# Varying an antibody Fv against a halobacterial universal stress protein

The binder covers a largely helical surface of a nucleotide-binding UspA-family universal stress protein from Halobacteria, where acidic side chains border a tryptophan and other nonpolar residues. All structures and binding effects here are computed, not measured.

Target: MDRALVVIDDTDTHRDLLAEAGEFARNGDADLVVMAWTTPETAEESNDAIQWVEEMEGTRFEETDATTVTRRFAEEFAADVLEDGDVDVSVEPVITDDGDLDEAILSTADRLACDHVFLVGRKRSPTGKAIFGDVAQRVLLNFDGPVTVTVQ

Starting Fv: VH: EVQLVQSGAEVKKPGSSVKVSCKASGGTSSNLAISWVRQAPGQGLEWMGGINVSTGTANYAQKFQGRVTITADESTSTAYMELSSLRSEDTAVYYCARLLIDTTTYTLGLDSWGQGTLVTVSS VL: NFMLTQPHSVSESPGKTVTISCTRSSGSISFHGAYWYQQRPGSAPTTVIYRFYNRASGVPDRFSGSIDSSSNSASLTISGLKTEDEADYYCQSLDYRLKALVFGGGTKLTVL

Predicted complex (target, then binder):
């Protein structure tokens, strides 16, 4: 394992997954790419939130959009879970529809030369995000390399 | 620490208007934003709208658009809420509160609540 | 276009712990945030929790906020209950499209 892609969301199961991926990467001298994602619909809501806050603060924020918000989440999530210094960690924010998440994972892994994928498999989400059960199955069938899946 | 003091109780007839004031003191804020919240007797809190006191930019809850006007006077650090075409169901305590903004997460909440202004609408 | 559902009432004895839930019907509560307000009888509301976890100034450590993304809910937990904690408690979240603050229906806490 030279570089692993870890797909995260804001749950305890994803925190445990990232912690385990971190141990794996440390022991194998590998890099981690932490992928966070949001939908185009949620990205539009992020832009609405930014605009509302700008109006109520009476100010304008430079270079702030949904991608920046998603990146910051991934950075903070990784910093909270992983110990500093032993593993090279980068973050990758992705905007994709729920139904396309498997393609987004595969294309991101290919583009960044990841040779291992870590993800959570689950059937339903109360937050309206994609059901990882189907996503995990499609990634397992199509990724050329090991896939680690934690089922929730 | 910002303190908010509201105008006194009012008794109004149906069809009239009421204007409630909310004066801020005890803080320096170029970013002071004020929200208005009402509470009918025995009921919960209902957000009406808010305003940035410096820019005068206001937004309103859909339920109140067309009947509520929120304004501000920066020189006195005072916000105003005017509700028109009053009905008996507008009888409520009207609160102002400072809009507290988290620019890291882009979330909005309230603090520094005023004491409330009872508006009674009766014929 | 969402609802925040709170229990209508909860009760517990002095010294015990109570948890008040706030469930968002659609859209992620983690994304939209949650705030908590206390209203004692005859008084204006006061802010107790900013955005999930952060206690407002002067609020005792026995008040805490939490979030459960799997149930799409926020919770206010009050340990070491005191009789002065008897109040109505409201959660609040956001509608970004409508630029509106949205309150839950409120929970009456009785300390027996």
């Amino acid at each position: 394992m030279d570089r692993a892609l870890v797909v995260i969301d804001d749950t305890d199961t994803h925190r445990d997954l990232l912690a385990e991926a971190g141990e794996f990467a440390r022991n194998g001298d590998a890099d981690l790419v932490v992928m966070a994602w949001t939908t185009p619909e949620t990205a539009e809501e992020s832009n609405d939130a930014i605009q509302w806050v700008e109006e109520m603060e009476g100010t304008r924020f430079e270079e702030t959009d949904a991608t920046t918000v998603t990146r910051r989440f991934a950075e903070e999530f990784a910093a909270d879970v992983l110990e500093d210094g032993d593993v090279d960690v980068s973050v990758e924010p992705v905007i994709t529809d729920d139904g396309d998440l498997d393609e987004a994972i595969l294309s991101t892994a290919d583009r960044l030369a990841c040779d291992h994928v870590f993800l959570v498999g689950r059937k339903r989400s109360p937050t309206g995000k994609a059901i990882f059960g189907d996503v995990a199955q499609r990634v397992l069938l199509n990724f050329d390399g090991p896939v680690t899946v934690t089922v929730q | 620490e910002v303190q908010l003091v509201q105008s006194g109780a009012e008794v109004k007839k149906p069809g009239s208007s009421v204007k409630v004031s909310c004066k801020a003191s005890g803080g320096t804020s170029s970013n002071l934003a004020i929200s208005w919240v009402r509470q009918a007797p025995g009921q919960g809190l209902e957000w009406m709208g808010g305003i940035n006191v410096s820019t005068g930019t206001a937004n309103y809850a859909q339920k109140f658009q067309g009947r509520v006007t929120i304004t501000a006077d920066e020189s006195t650090s005072t916000a105003y809420m005017e509700l028109s075409s009053l009905r008996s169901e507008d009888t409520a305590v009207y609160y102002c509160a400072r809009l507290l903004i988290d620019t890291t997460t882009y979330t909005l909440g309230l603090d520094s609540w005023g004491q409330g202004t009872l508006v009674t609408v009766s014929s | 276009n969402f609802m925040l559902t709170q229990p209508h009432s909860v009760s517990e004895s002095p010294g015990k712990t109570v948890t008040i839930s706030c469930t968002r019907s659609s859209g992620s509560i983690s994304f939209h945030g949650a705030y908590w307000y206390q209203q004692r009888p005859g008084s204006a509301p006061t802010t107790v929790i900013y955005r999930f976890y952060n206690r407002a100034s002067g609020v005792p450590d026995r008040f805490s906020g939490s979030i459960d993304s799997s149930s799409n809910s926020a919770s206010l937990t009050i340990s070491g209950l005191k009789t002065e904690d008897e109040a109505d408690y409201y959660c609040q979240s956001l509608d970004y499209r409508l630029k509106a603050l949205v309150f839950g229906g409120g929970t009456k806490l009785t300390v027996l």

Binder residues carry HC (heavy chain) or LC (light chain), and unlabelled residues belong to the target. Numbering is sequential along each chain.

## 1. HC Thr104Tyr + LC Tyr96Phe

HC Thr104 in CDR-H3 grazes Arg72 and Glu76, and LC Tyr96 in CDR-L3 rests on Ala49 and Trp52. Predicted binding is improved, and this mutant becomes the parent sequence.

HC Tyr104 lies against Arg72 and Glu76, hydrogen-bonding to Glu75 and, through its backbone, Arg72. LC Phe96 adds Glu45 and Asp48, while LC Arg51 gains a salt bridge to Glu76. Fuller packing at either changed site may explain the gain.

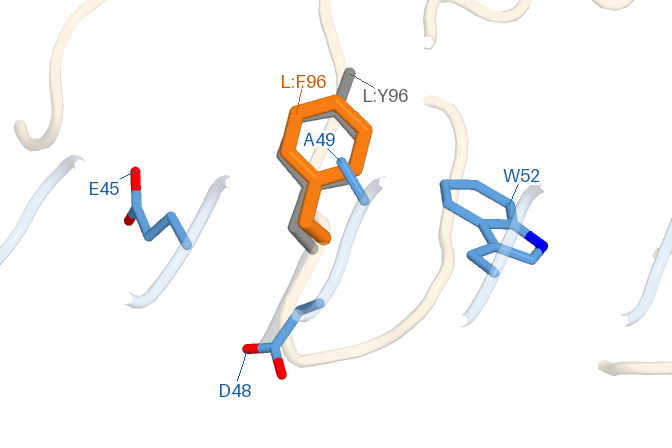
LC Tyr96Phe beside Glu45, Asp48, Ala49 and Trp52, with the old side chain gray, the new orange and the target blue. Throughout, dashed lines are the polar contacts of just the one model drawn; only those that persist from model to model count as bonds in the text.

## 2. HC Thr105Val + HC Tyr106Phe + LC Arg97Ser + LC Lys99Arg

HC Thr105 touches Glu76, and HC Tyr106 occupies a nonpolar patch including Ile50, Val53, Phe61 and Val69. LC Arg97 skims Asp48, and LC Lys99 contacts Trp52 and pairs with Glu55. The mutant scores above the parent sequence and replaces it.

HC Phe106 adds Ala49 and Thr64, HC Val105 turns to Arg72, and both LC positions keep their partners. Phenylalanine plausibly suits the patch, but its contribution is not isolated.

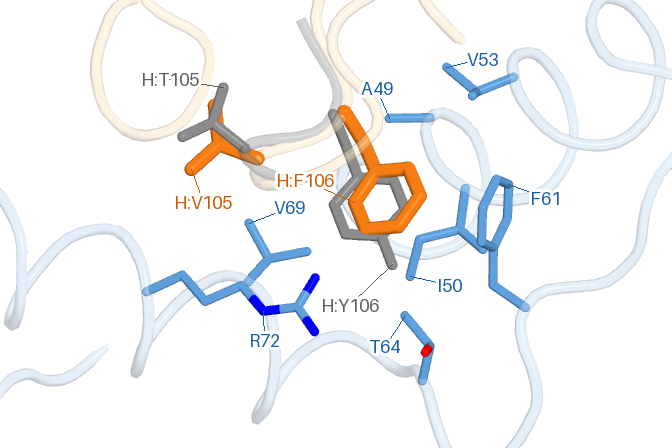
HC Tyr106Phe + HC Thr105Val near Ile50, Val53, Phe61 and Arg72.

## 3. HC Thr57Asp + HC Phe106Ile + HC Leu108Ile + LC Phe96Arg

HC Thr57 in CDR-H2 touches Glu55, HC Phe106 fills the nonpolar patch, and HC Leu108 and LC Phe96 flank Trp52. This combination ranks far worse.

HC Ile106 loses Val53, although HC Ile108 picks it up, and LC Arg96 leaves Trp52. Lost aromatic packing is a likely cost, and Glu55 may repel HC Asp57.

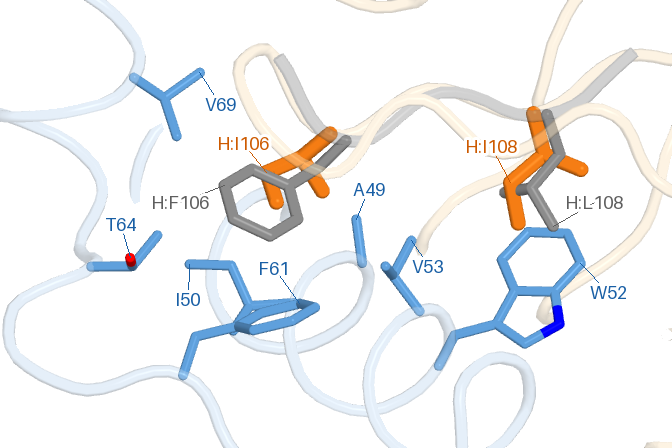
HC Phe106Ile + HC Leu108Ile among Trp52, Val53, Phe61 and Val69.

## 4. HC Asn31Met + HC Asp102Leu + HC Thr103Asn + LC Arg51Asn

HC Asn31 in CDR-H1 hydrogen-bonds to Glu57, HC Asp102 brushes Val53, HC Thr103 meets Glu57 and Phe61, and LC Arg51 pairs with Glu76. Predicted binding is greatly reduced.

Of the new residues, only HC Asn103 holds a steady contact, with Glu57. The pose shifts and HC Tyr104 loses Glu75 and Glu76, perhaps because polar anchors on both chains are gone.

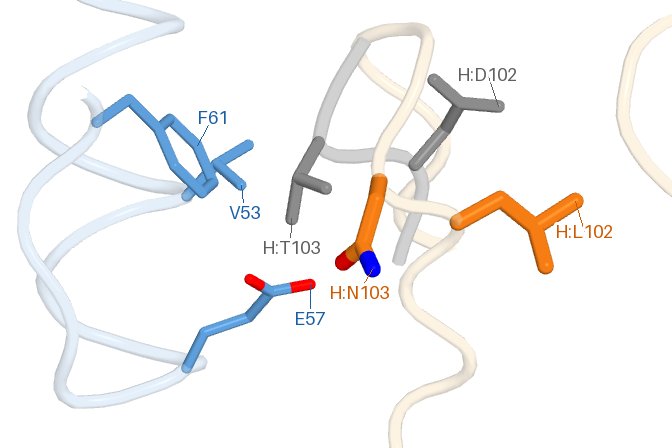
HC Thr103Asn + HC Asp102Leu near Val53, Glu57 and Phe61.

## 5. HC Tyr104Glu + LC Arg51Asn + LC Tyr53Arg + LC Leu94Ile

HC Tyr104 and LC Arg51 both engage Glu76, LC Tyr53 in CDR-L2 hydrogen-bonds to Asp10 and Arg15, and LC Leu94 touches Trp52. The set is predicted to be harmful.

HC Glu104 forms a salt bridge with Arg72, and LC Arg53 forms one with Asp10 while approaching the positive Arg15. LC Ile94 keeps Trp52. The new pairs apparently fail to repay the contacts lost at Glu75 and Glu76.

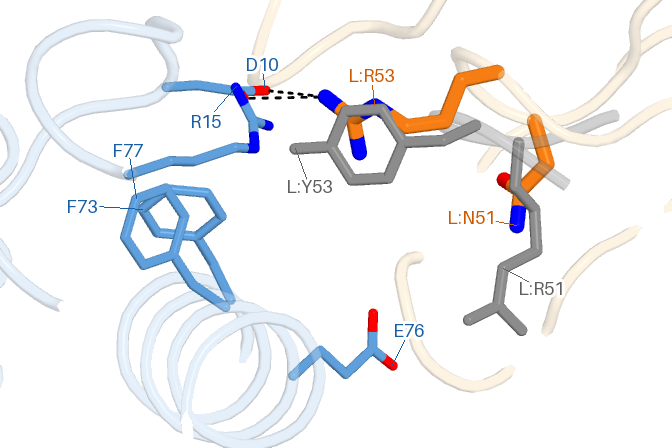
LC Tyr53Arg + LC Arg51Asn near Asp10, Arg15 and Glu76.

## 6. LC Phe52Asn

LC Phe52 in CDR-L2 leans on Phe73. The mutant ranks better and is carried forward.

LC Asn52 only grazes Asp10, so its own contacts do not explain the result. HC Leu99 and HC Ile101 regain Met56, and HC Leu108 regains Val53, which may reflect better seating elsewhere.

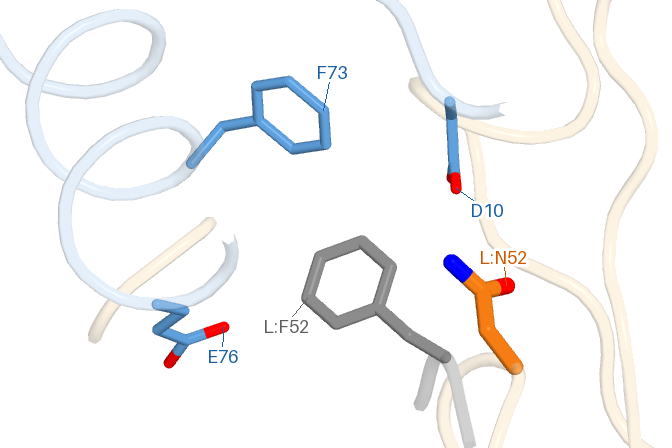
LC Phe52Asn beside Asp10, Phe73 and Glu76.

## 7. HC Asn59Ile + HC Asp102Tyr + LC His32Tyr + LC Arg99Val

HC Asn59 lightly touches Trp52 and Met56, as HC Asp102 does Val53. LC His32 in CDR-L1 hydrogen-bonds to Glu45, and LC Arg99 contacts Gln51, Trp52 and Glu55. The mutant scores far below the parent sequence.

No reliable binding arrangement emerges, so new contacts cannot be read. Disrupted pairing with Glu45 and Glu55 is one possible cause.

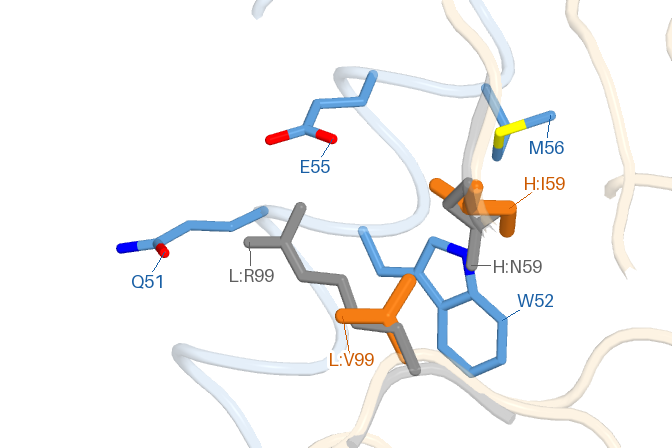
LC Arg99Val + HC Asn59Ile overlaid on the parent sequence's pose, near Trp52, Glu55 and Met56.

## 8. LC Asn54Tyr

LC Asn54 in CDR-L2 has no lasting target contact. Predicted binding is essentially unchanged, and the parent sequence stays.

LC Tyr54 hydrogen-bonds to Asp80. Such a peripheral bond may be worth little more than the bonds to water it replaces.

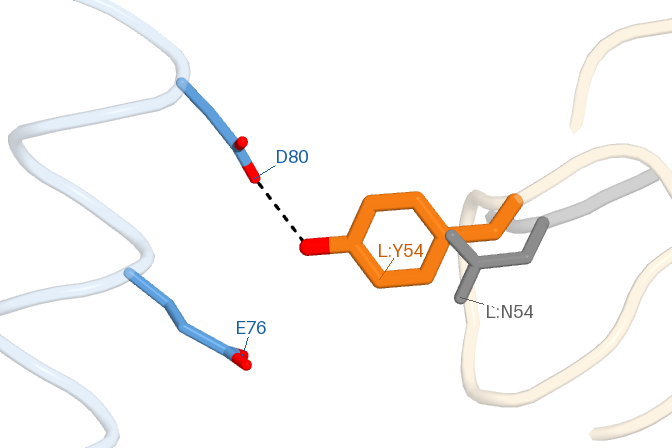
LC Asn54Tyr beside Glu76 and Asp80.

## 9. HC Thr107Leu

HC Thr107 in CDR-H3 makes only glancing contact with Val53. The change is predicted to be very harmful.

HC Leu107 finds no steady partner, HC Tyr104 loses its hydrogen bonds to Arg72 and Glu75, and HC Thr103 leaves Glu57. The small, polar threonine probably supports the loop's shape.

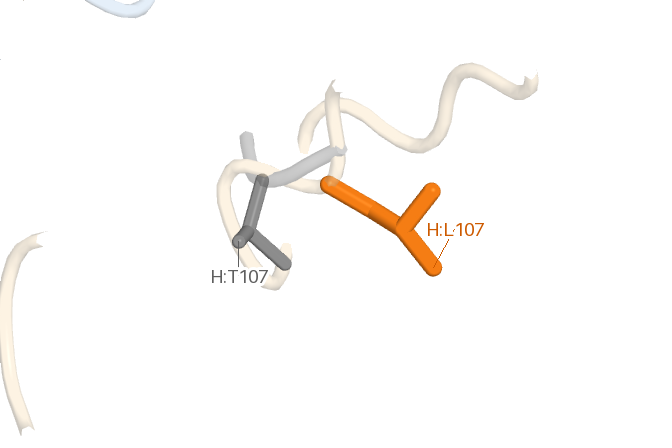
HC Thr107Leu, with no target residue near enough to draw.

## 10. HC Ile101Arg + HC Asp102Pro + HC Tyr104Lys + LC Ser97Glu

HC Ile101 covers Val53, Met56 and Glu57, and HC Tyr104 engages Arg72, Glu75 and Glu76. HC Asp102 and LC Ser97 skim Val53 and Asp48, respectively. The mutant ranks far worse.

Its placement is too uncertain to assign contacts. A charge against nonpolar surface, a proline constraining CDR-H3 and the missing ring could each contribute.

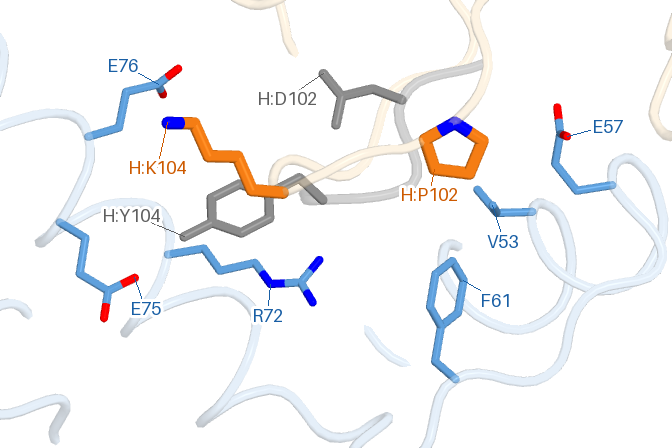
HC Tyr104Lys + HC Asp102Pro with Val53, Arg72, Glu75 and Glu76.

## 11. HC Phe106Tyr + LC Tyr53Lys + LC Leu94Asn + LC Arg99Lys

HC Phe106 sits in the nonpolar patch, LC Tyr53 bonds to Asp10 and Arg15, and LC Leu94 and LC Arg99 touch Trp52. The set is predicted to be harmless but brings no gain and is not kept.

HC Tyr106 retains its packing and hydrogen-bonds to Thr64 and Arg72. LC Lys53 pairs with Asp80 but sits near Arg15, and both CDR-L3 residues keep Trp52. Gains and losses may cancel.

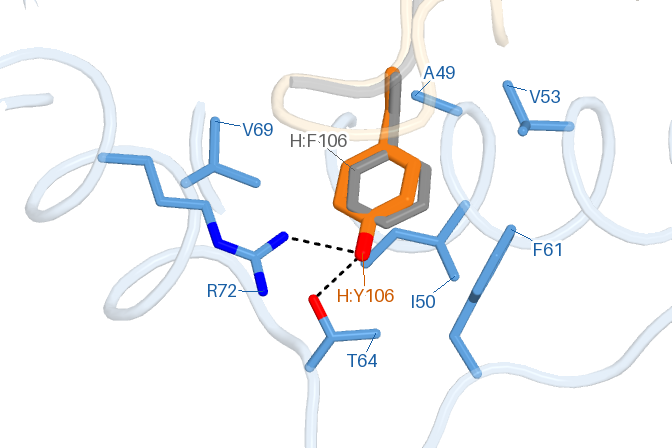
HC Phe106Tyr among Ile50, Phe61, Thr64 and Arg72.

## 12. HC Asn52Ser + LC Tyr53Lys + LC Asn54Tyr + LC Leu94Asn

HC Asn52 in CDR-H2 hydrogen-bonds to the Met56 backbone. LC Tyr53 bonds to Asp10 and Arg15, LC Asn54 lacks a steady partner, and LC Leu94 touches Trp52. Predicted binding is improved, making this the parent sequence.

HC Ser52 keeps the backbone bond, and its smaller size may let HC Thr57 settle onto Glu55 and Met56. LC Asn94 loosens from Trp52. LC Lys53 pairs with Asp80 and LC Tyr54 bonds to Glu76, a plausible match for this acidic edge, though no single change can take the credit.

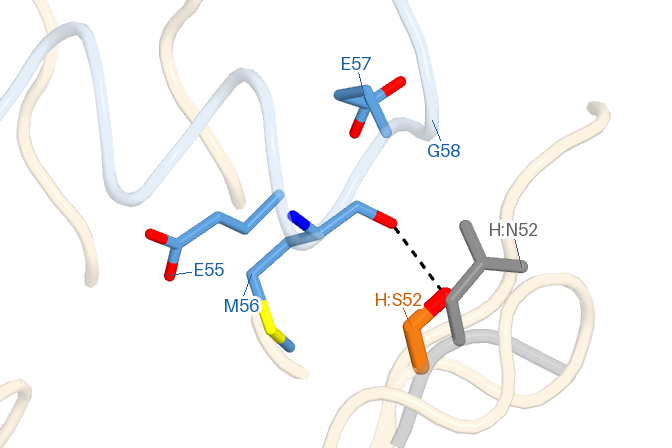
HC Asn52Ser beside Glu55, Met56, Glu57 and Gly58.

## 13. HC Phe106Ile + LC Ser30Tyr + LC Arg51Trp + LC Ala100Met

HC Phe106 fills the nonpolar patch, LC Ser30 in CDR-L1 bonds to Asp10, LC Arg51 pairs with Glu76, and LC Ala100 brushes Trp52. Predicted binding is sharply reduced.

HC Ile106 loses Val53, Phe61, Thr64 and Val69, and LC Trp51 trades the salt bridge for Val69. LC Tyr30 reaches Val69, Phe73 and Glu76, apparently too little compensation.

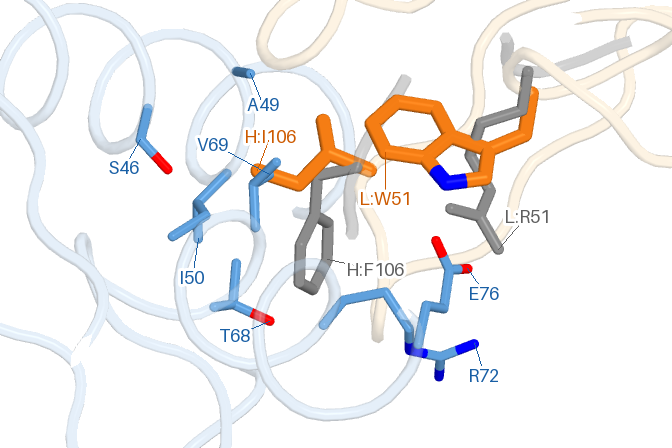
HC Phe106Ile + LC Arg51Trp near Ile50, Thr68, Val69 and Glu76.

## 14. HC Ser52Asn + HC Thr103Ala + HC Tyr104Glu + LC Tyr54Asn

HC Ser52 bonds to Met56, HC Thr103 touches Phe61, and HC Tyr104 and LC Tyr54 share Glu76. The mutant scores below the parent sequence.

HC Asn52 and HC Ala103 keep those partners, but HC Thr57 and LC Asn54 disengage. HC Glu104 again pairs with Arg72 and gives up Glu75 and Glu76, whose negative charge may disfavor it.

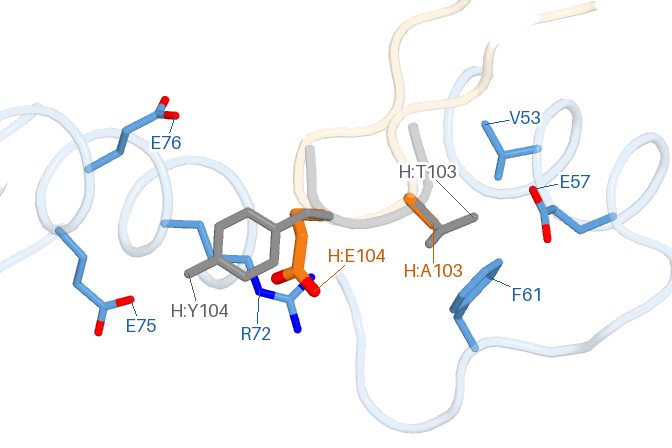
HC Tyr104Glu + HC Thr103Ala near Phe61, Arg72, Glu75 and Glu76.

## 15. HC Thr55Tyr + HC Tyr104Glu + HC Leu108Ser + LC Ser30Lys

HC Thr55 in CDR-H2 skims Glu55 through Gly58, and HC Tyr104 spans Arg72, Glu75 and Glu76. HC Leu108 touches Trp52, and LC Ser30 bonds to Asp10. The combination ranks worse.

HC Tyr55 bonds to the Glu57 backbone, LC Lys30 pairs with Asp9, and HC Glu104 holds only Arg72. HC Ser108 and LC Leu101 lose Trp52. Lost packing probably outweighs the peripheral gains.

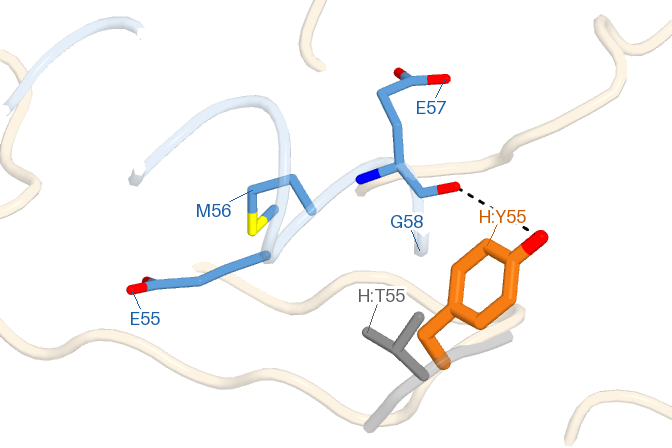
HC Thr55Tyr beside Glu55, Met56, Glu57 and Gly58.

## 16. HC Thr55Phe + LC Arg51Tyr + LC Asn52Val + LC Ser97Asn

LC Arg51 pairs with Glu76, whereas HC Thr55, LC Asn52 and LC Ser97 only graze the Glu57 region, Phe73 and Asp48, respectively. The set is predicted to be strongly harmful.

HC Phe55 lies on Glu57 and Gly58, but the new LC residues make little or no contact. The missing salt bridge is a likely contributor, since every mutant replacing LC Arg51 ranks worse, though always alongside other changes.

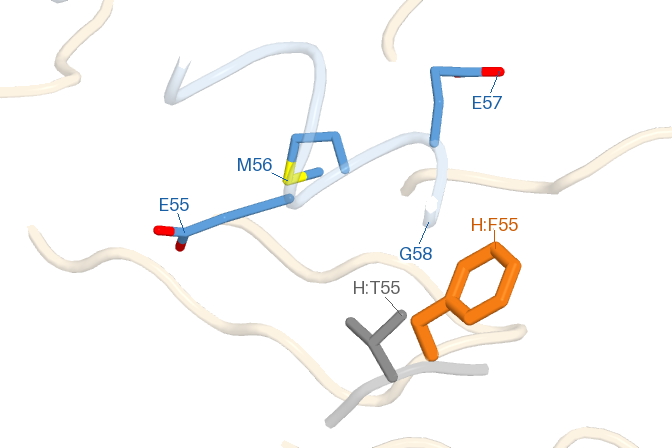
HC Thr55Phe beside Glu55, Met56, Glu57 and Gly58.

## The resulting design

Mutant 12 is the overall best and ranks far better than the starting Fv. It combines the changes from mutants 1, 2, 6 and 12.

Final Fv: VH: EVQLVQSGAEVKKPGSSVKVSCKASGGTSSNLAISWVRQAPGQGLEWMGGISVSTGTANYAQKFQGRVTITADESTSTAYMELSSLRSEDTAVYYCARLLIDTYVFTLGLDSWGQGTLVTVSS VL: NFMLTQPHSVSESPGKTVTISCTRSSGSISFHGAYWYQQRPGSAPTTVIYRNKYRASGVPDRFSGSIDSSSNSASLTISGLKTEDEADYYCQSNDFSLRALVFGGGTKLTVL

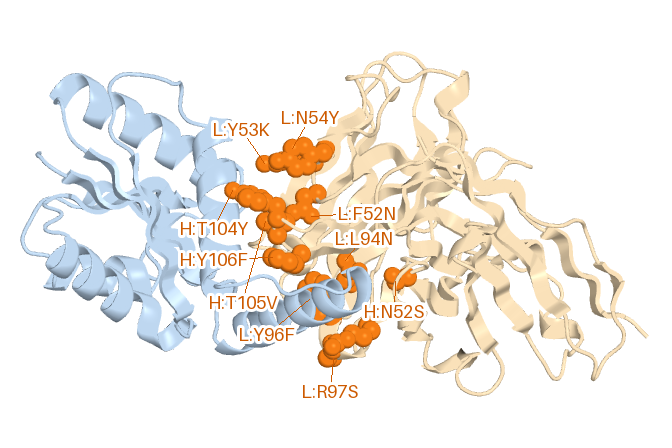
The final complex, with the target pale blue, the binder pale orange and side chains that differ from the start as orange spheres.

## What the target wants

The predictions favor an aromatic core: phenylalanine or tyrosine at HC 106 against Ile50, Val53, Phe61 and Val69, and tyrosine at HC 104 across Arg72, Glu75 and Glu76. They also favor nonpolar cover for Trp52 from LC Phe96, LC Leu101 and HC Leu108.

Around this core, the better-ranked designs meet acidic residues with positive charges or hydrogen-bond donors. LC Arg51 serves Glu76, arginine or lysine at LC 99 serves Glu55, and LC His32 serves Glu45. LC Lys53 and LC Tyr54 extend this pattern, while asparagine is preferred to phenylalanine at LC 52.

The predictions argue against leucine in place of HC Thr107, despite that residue's scant contact. Less directly, because the changes come in groups, they disfavor isoleucine at HC 106, glutamate at HC 104, replacing LC Arg51, and giving up core packing for new contacts at the rim.